# Recognition of a sea urchin enzyme fold by a helical minibinder

The target was a gamma-glutamylcyclotransferase family protein from sea urchins (Euechinoidea).

Target sequence: MAHRVFVYGTLKQGQPNHHVITGCKEGKYTLLGQGRTVSKWPLVIASPFNIPFLLDIEGEGHNIVGEVYEVNDALFADLDVLEGYPGYYDRRPISIKLEKKTEGVECADVLDCWLYIINTYKPFMRDLEKYENYDSFGSHGKPYLSRCERDEGWAQQIDCLMKVHAK

The starting minibinder, 88 residues long: NMILMYAERVFALLSEYSEDVQEEVKETFYSLMKALETDDPEEKERLLAKAKRHMENAMNILKEEAADNPEVIENVRKYLEKALSLVQ

Predicted starting complex, target first:
């Protein structure tokens, strides 16, 4: 069974967690191409580890840049575990307009894809800067996992996580 | 580091719950990280056992505090199990 998934954050090619897609033991995938959400969504970077979040507020923000993968059941299940679905992120079908198809791929220009989205975000997150395209290494100065990271050992990083989230 | 990524997600899920469960999770991750650092197989085994005890304590507390939120309980369990598997 194939599932189309749109990824917009750390799972994209060149981003810190892409290995979750490429390294799934029983996972199979095809990158269909790059595209954008047809609807606008707020993409923000939050938490001490600079996590990209897509907020469940359709119509705000931007048409979000990302990648469409077809994945098998095993990889889809691994993505659900990673995203904490259900119970943390939700997922829903949305329309994606492919702007650059992978060479040799034949598919429609507009696809229904699964999107992981957070609907239990805290109010302050809505006021954060909105991005069109996530790049951990971009000029925004918020690299993934970086906030508690400068030469600190893992103990300090764990303590920082506990302290920040307990608020 | 995938262990720290799992830690971030667990603490995010636990943000509305007691300091007691958060402390047990902290001790779980402390023991896991110490287990990664040691070259002594006997010490590693002891630290893994300690991590598992703290994990069990955390899950018992969470079952009481998050009784109305079984999906939170299950996600925390899955993330902790993933972290444990990375050390073993």
């Amino acid at each position: 069974m194939a599932h189309r998934v749109f990824v917009y954050g750390t799972l994209k090619q060149g981003q810190p967690n892409h290995h979750v897609i490429t390294g799934c033991k029983e996972g199979k995938y095809t990158l269909l191409g790059q595209g954008r959400t047809v609807s606008k969504w707020p993409l923000v970077i939050a938490s001490p580890f600079n996590i990209p979040f897509l907020l469940d507020i359709e119509g705000e923000g931007h048409n979000i840049v990302g990648e469409v993968y077809e994945v098998n059941d095993a990889l889809f299940a691994d993505l659900d575990v990673l995203e904490g679905y259900p119970g943390y992120y939700d997922r829903r079908p949305i329309s994606i307009k492919l702007e650059k198809k992978t060479e040799g791929v034949e598919c429609a220009d507009v696809l229904d894809c699964w999107l992981y989205i957070i609907n239990t975000y805290k109010p302050f997150m809505r006021d954060l800067e909105k991005y069109e395209n996530y790049d951990s290494f971009g000029s925004h100065g918020k690299p993934y996992l970086s906030r508690c990271e400068r030469d600190e050992g893992w103990a300090q990083q764990i303590d920082c996580l506990m302290k920040v989230h307990a608020k | 580091n995938m262990i720290l990524m799992y830690a971030e997600r667990v603490f995010a899920l636990l943000s509305e719950y007691s300091e007691d469960v958060q402390e047990e999770v902290k001790e779980t991750f402390y023991s896991l990280m110490k287990a990664l650092e040691t070259d002594d197989p006997e010490e590693k085994e002891r630290l893994l056992a300690k991590a598992k005890r703290h994990m069990e304590n955390a899950m018992n507390i969470l079952k009481e505090e998050a009784a109305d939120n079984p999906e939170v309980i299950e996600n925390v369990r899955k993330y902790l199990e993933k972290a444990l598997s990375l050390v073993q």

The site included a largely nonpolar helical face near the target's C-terminus (W154, I158, L161, M162, H165) and a helix end and loop (V81 to Y88) offering backbone groups for hydrogen bonding. Binder helices 1, 2 and 4 lay against these surfaces.

All structures and effects on binding here are a model's plausible estimates, not measurements. Each design was made from the best one so far, called the parent. Edited positions always belong to the binder.

## 1. L4→A and F29→R

With L4→A and F29→R in place, the target was predicted to be engaged far worse than by the parent. L4 had rested against target F49, and F29 against target I158. No reliable pose emerged, but shrinking one hydrophobic side chain and charging another plausibly undermined the packing. The parent was kept.

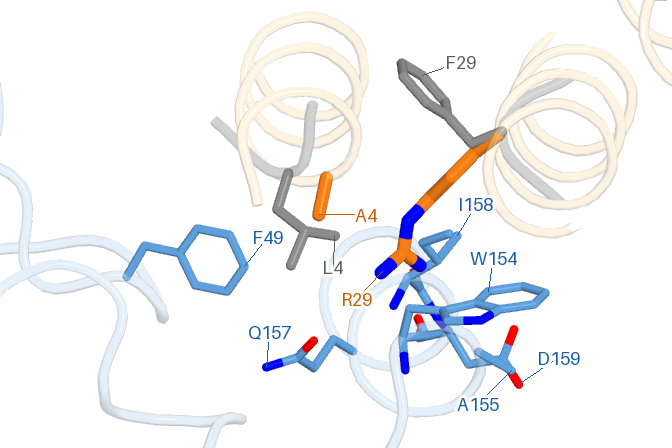
L4→A and F29→R, laid onto the parent's pose near target F49 and I158, with old side chains gray, new ones orange and target residues blue. These views use one predicted model apiece and draw its polar contacts as dashes; the description keeps to bonds found in a majority of the models.

## 2. E8→M and K26→L

E8→M with K26→L was computed to be strongly unfavorable for binding. E8 had hydrogen-bonded to target S47 and H165, a role methionine fills poorly, while K26 had lain against target M162. The complex could not be modelled with confidence, leaving the cause uncertain, and both edits were dropped.

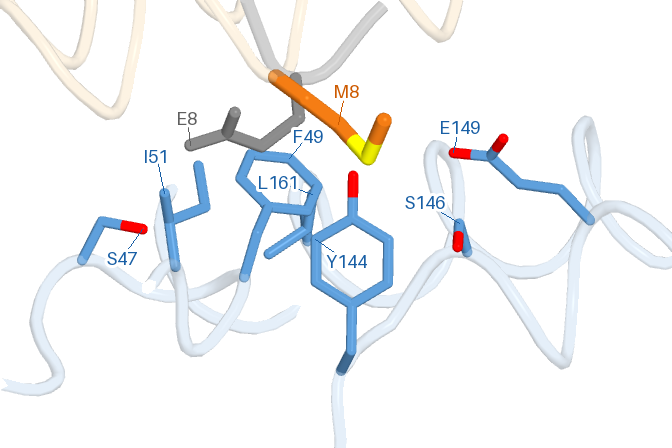
E8→M among target S47, F49, I51 and L161.

## 3. Q22→R and Y79→V

The variant carrying Q22→R and Y79→V was compared with the parent, and its predicted binding was better. R22 kept the contact with target M162. V79 gave up tyrosine's hydrogen bonds to the target backbone at L82 and G84 and settled against target V81. A compact nonpolar group may suit that spot, though neither edit was tested alone. This design became the parent.

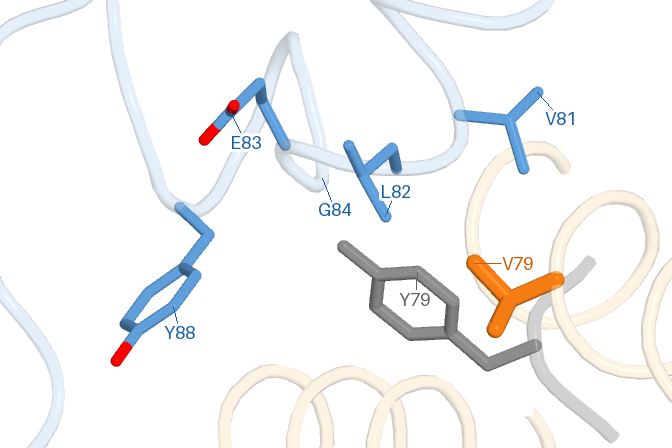
Y79→V beside target V81, L82 and G84.

## 4. M5→I, S15→D and E71→L

After M5→I, S15→D and E71→L, the expected affinity was about the same. I5 reached target N17 as well as L82, and L71 met target G87 as well as P86. D15, however, lost serine's backbone hydrogen bond to target K167. Gains and losses may have cancelled, and the parent stayed.

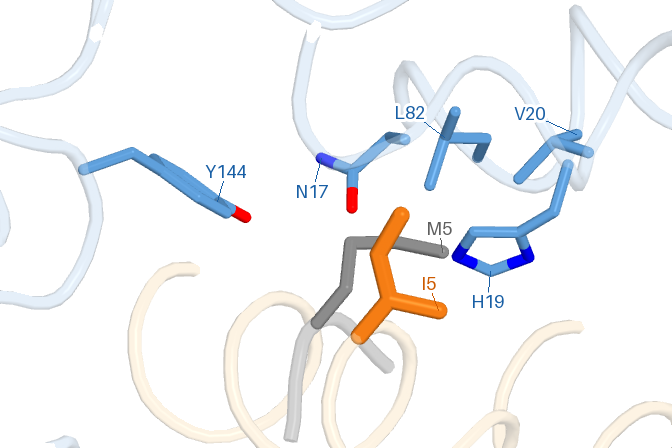
M5→I near target N17 and L82.

## 5. F11→W and N75→S

Grafting F11→W and N75→S onto the parent loosened its modelled grip. W11 retained target L161, M162 and H165 without finding new partners. S75 hydrogen-bonded to the target backbone at G84, Y85 and G87 instead of P86, while binder E8 lost its bond to target Y88. The new bonds apparently did not compensate, and neither edit was kept.

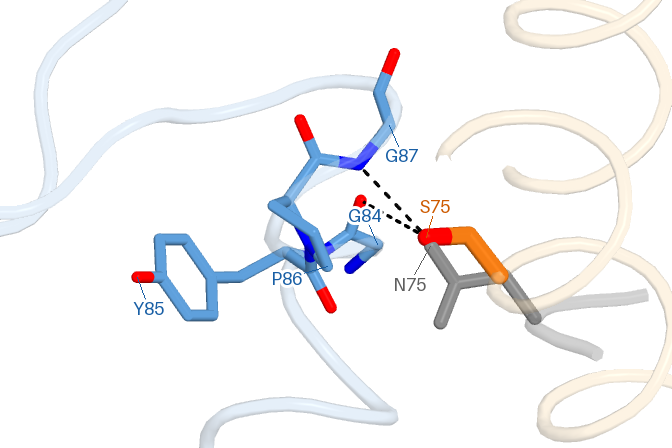
N75→S along the target loop from G84 to G87.

## 6. M2→D, E19→Q and E71→Q

With M2→D, E19→Q and E71→Q included, the binder was expected to outbind the parent. D2 added a hydrogen bond to target H19, which methionine had merely leaned against. Q19 still only grazed target M162, and Q71 remained against target P86. The new bond was a plausible but unproven cause. All three edits were carried forward.

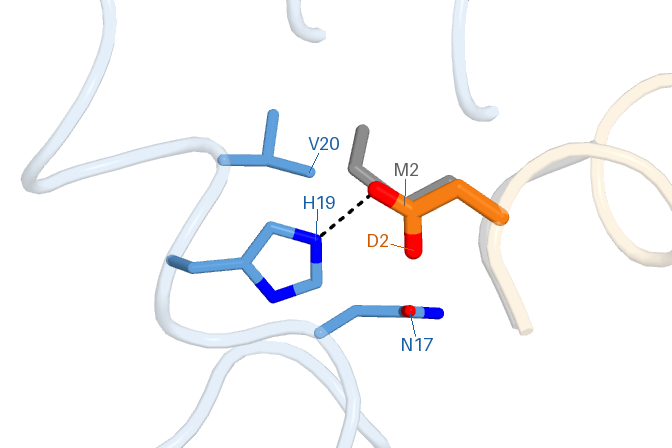
M2→D next to target N17, H19 and V20.

## 7. E8→K and R22→K

With E8→K and R22→K in place, predicted engagement was far worse than the parent's. K8 traded glutamate's hydrogen bonds with target Y88 and H165 for bonding to target Y144. K22 kept target M162 and bonded to the backbone of target H165. The charge reversal seemed a likelier cause than the conservative swap, but both were discarded.

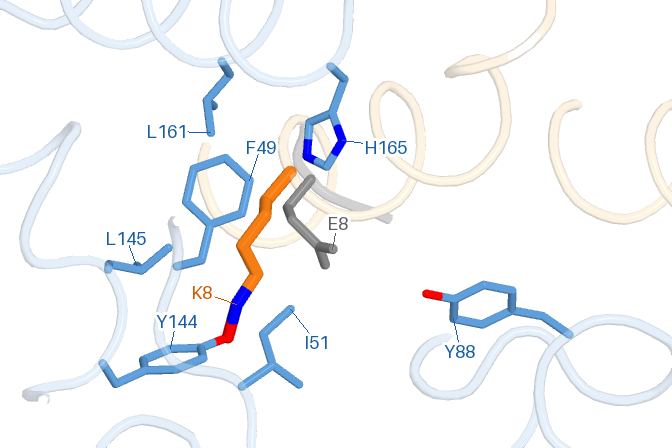
E8→K amid target Y88, Y144, L161 and H165.

## 8. F11→M and E16→Q

F11→M with E16→Q was unfavorable for modelled binding. M11 lost the aromatic ring's contact with target I158, and neutral Q16 could not maintain the salt bridge to target K167. Either loss could have mattered, and the parent was retained.

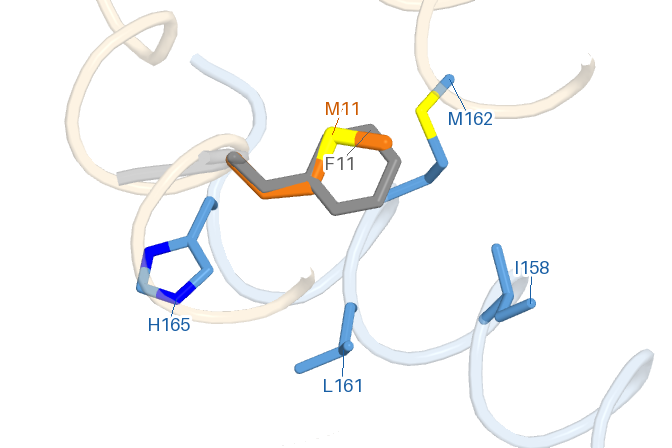
F11→M facing target I158, L161, M162 and H165.

## 9. N1→Y and E23→D

Set against the parent, the N1→Y and E23→D variant was predicted to bind worse. N1 had only brushed target L145, whereas Y1 lay against target P16, Y144 and L145. The shorter D23 almost lost touch with target M162. That loss may have outweighed the added packing at the chain end. Neither edit was adopted.

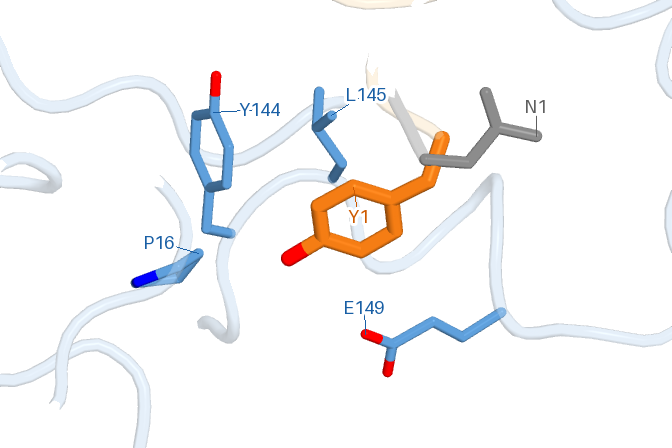
N1→Y near target P16, Y144 and L145.

## 10. M5→D, E8→D and Y30→K

After M5→D, E8→D and Y30→K, the computed affinity was far lower. In the parent, M5 had touched target L82, E8 had bonded to target Y88 and H165, and Y30 had covered target W154, A155 and I158. Placing charges against nonpolar surfaces was probably costly, although no trustworthy pose was available to show it. The parent stood.

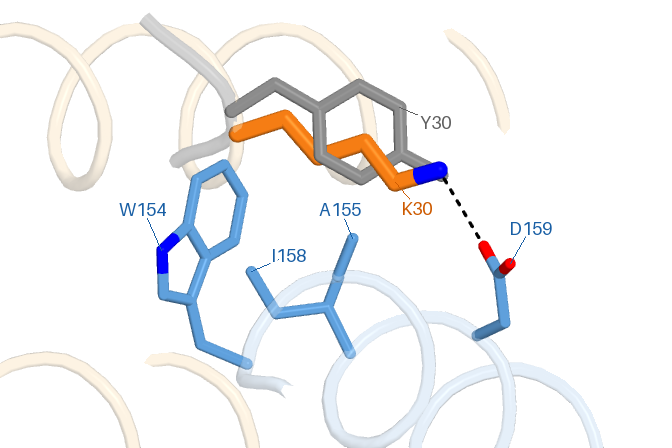
Y30→K by target W154, A155, I158 and D159.

## 11. L13→F, E23→D and E37→F

Adding L13→F, E23→D and E37→F weakened the parent's predicted hold. F13 exchanged target G87 for target E83, and D23 again fell short of target M162. F37 still met target W154 but could not accept its hydrogen bond. Binder E8 and R9 also lost hydrogen bonds, suggesting a wider disturbance. The edits were dropped.

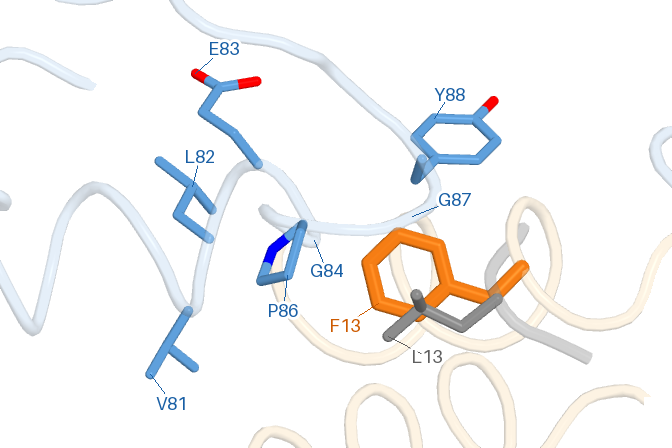
L13→F beside target E83, G84, G87 and Y88.

## 12. M5→D, L13→K and E16→K

Carrying M5→D, L13→K and E16→K, the binder was expected to underperform the parent by a wide margin. Its placement was too uncertain to interpret. Charges replaced the nonpolar groups that had met target L82 and Y88, and K16 presumably repelled target K167, glutamate's former salt-bridge partner. The parent was kept.

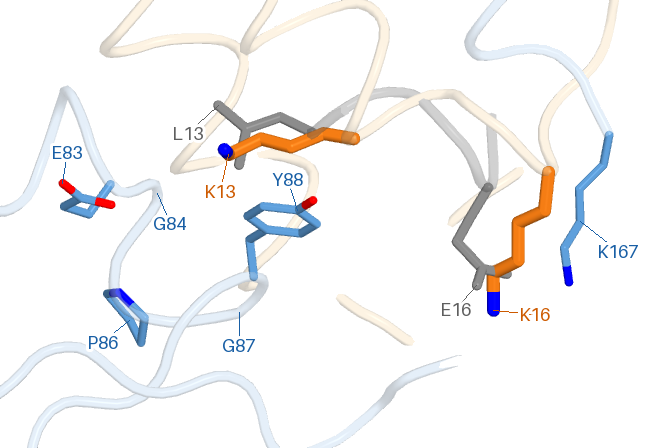
L13→K and E16→K near target Y88 and K167.

## 13. Y30→K and Q71→E

With Y30→K and Q71→E in place, the target was engaged less well in the prediction. K30 kept tyrosine's packing partners and replaced its hydrogen bond to target D159 with a salt bridge. E71 stayed against target P86, while binder S15 lost its backbone bond to target K167. Lysine may have covered the nonpolar face less fully than a ring, but the contacts did not settle this. Neither edit was retained.

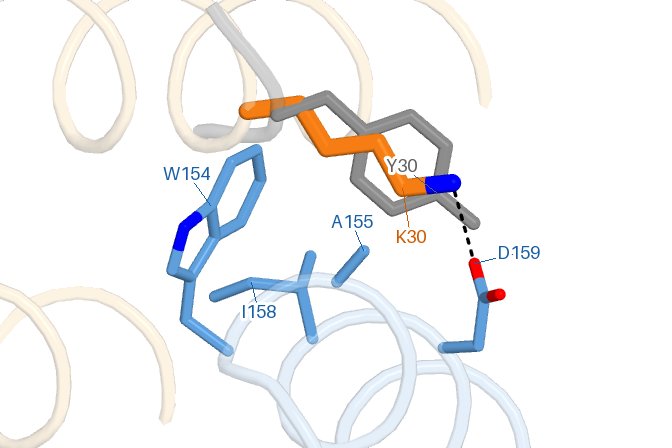
Y30→K with target W154, I158 and D159.

## 14. M5→I and A12→L

M5→I with A12→L was predicted to be favorable for binding. I5 again added target N17 to its contact with L82, while L12 kept target H165 and left target Y88. Binder L4 and Y6 gained packing against target L145 and L82, respectively, although binder E8 lost its bond to target Y88. Helix 1 may have seated better overall. Since M5→I also appeared in the neutral design 4, it could not be credited alone. This design became the parent.

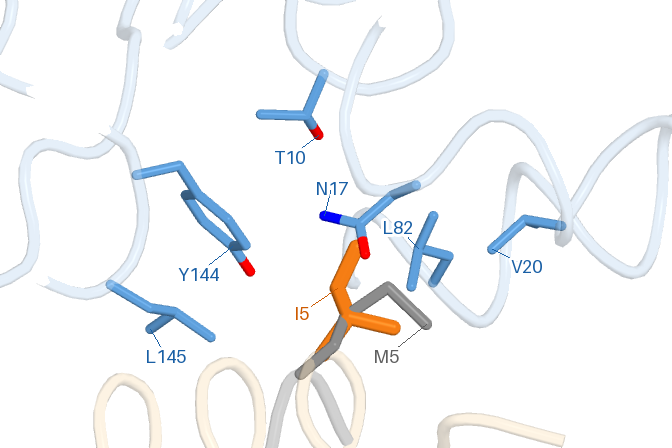
M5→I surrounded by target N17, V20, L82 and Y144.

## 15. F11→M, N75→E and K78→R

The F11→M, N75→E and K78→R variant was judged far worse than the parent in computed binding. M11 lost target H165. E75 bonded to the target backbone at Y88 rather than G84 and P86, and R78 left target V81 to bond with the target backbone at Y85 and P86. These polar contacts apparently could not replace the earlier fit, and the parent remained.

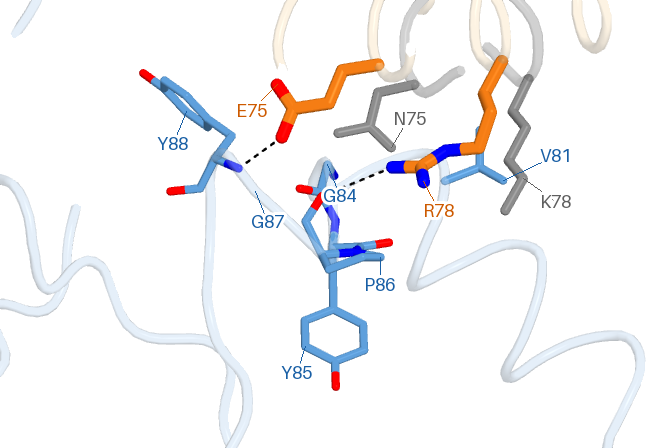
N75→E and K78→R along target V81, Y85, P86 and Y88.

## What the target wants from a binder

Design 14 was the best overall, with a confidently modelled interface and far better predicted binding than the start. It carried M2→D, M5→I, A12→L, E19→Q, Q22→R, E71→Q and Y79→V.

Final sequence: NDILIYAERVFLLLSEYSQDVREEVKETFYSLMKALETDDPEEKERLLAKAKRHMENAMNILKEEAADNPQVIENVRKVLEKALSLVQ

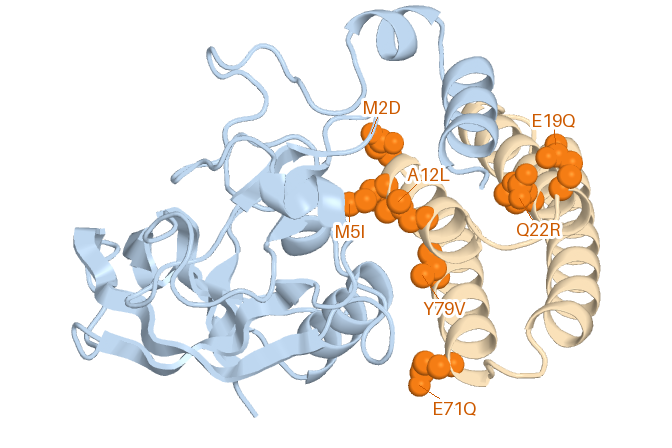
The final complex, with the target pale blue, the binder pale orange and side chains that differ from the start as orange spheres.

Because edits always came in groups, preferences at single positions remain inferences. The predictions favored aromatic binder residues at 11, 29 and 30, covering the target face from W154 to H165. They also favored aliphatic side chains at binder positions 4, 5, 12 and 13, and compact V79 against target V81.

Around this packing, the favored binder held well-placed polar groups. Its D2 backbone bonded to target H19, E8 to target Y144, R9 to target E83, and E37 to target W154. The amides of binder Q71 and N75 engaged the backbone of the target loop around P86.

The predictions disfavored designs that put charges at binder positions 5, 13, 29 or 30, replaced E8, F11, E16 or N75, or shortened E23. Added hydrogen bonds or salt bridges did not reliably improve predicted binding, whereas every accepted design left the aromatic contacts in place.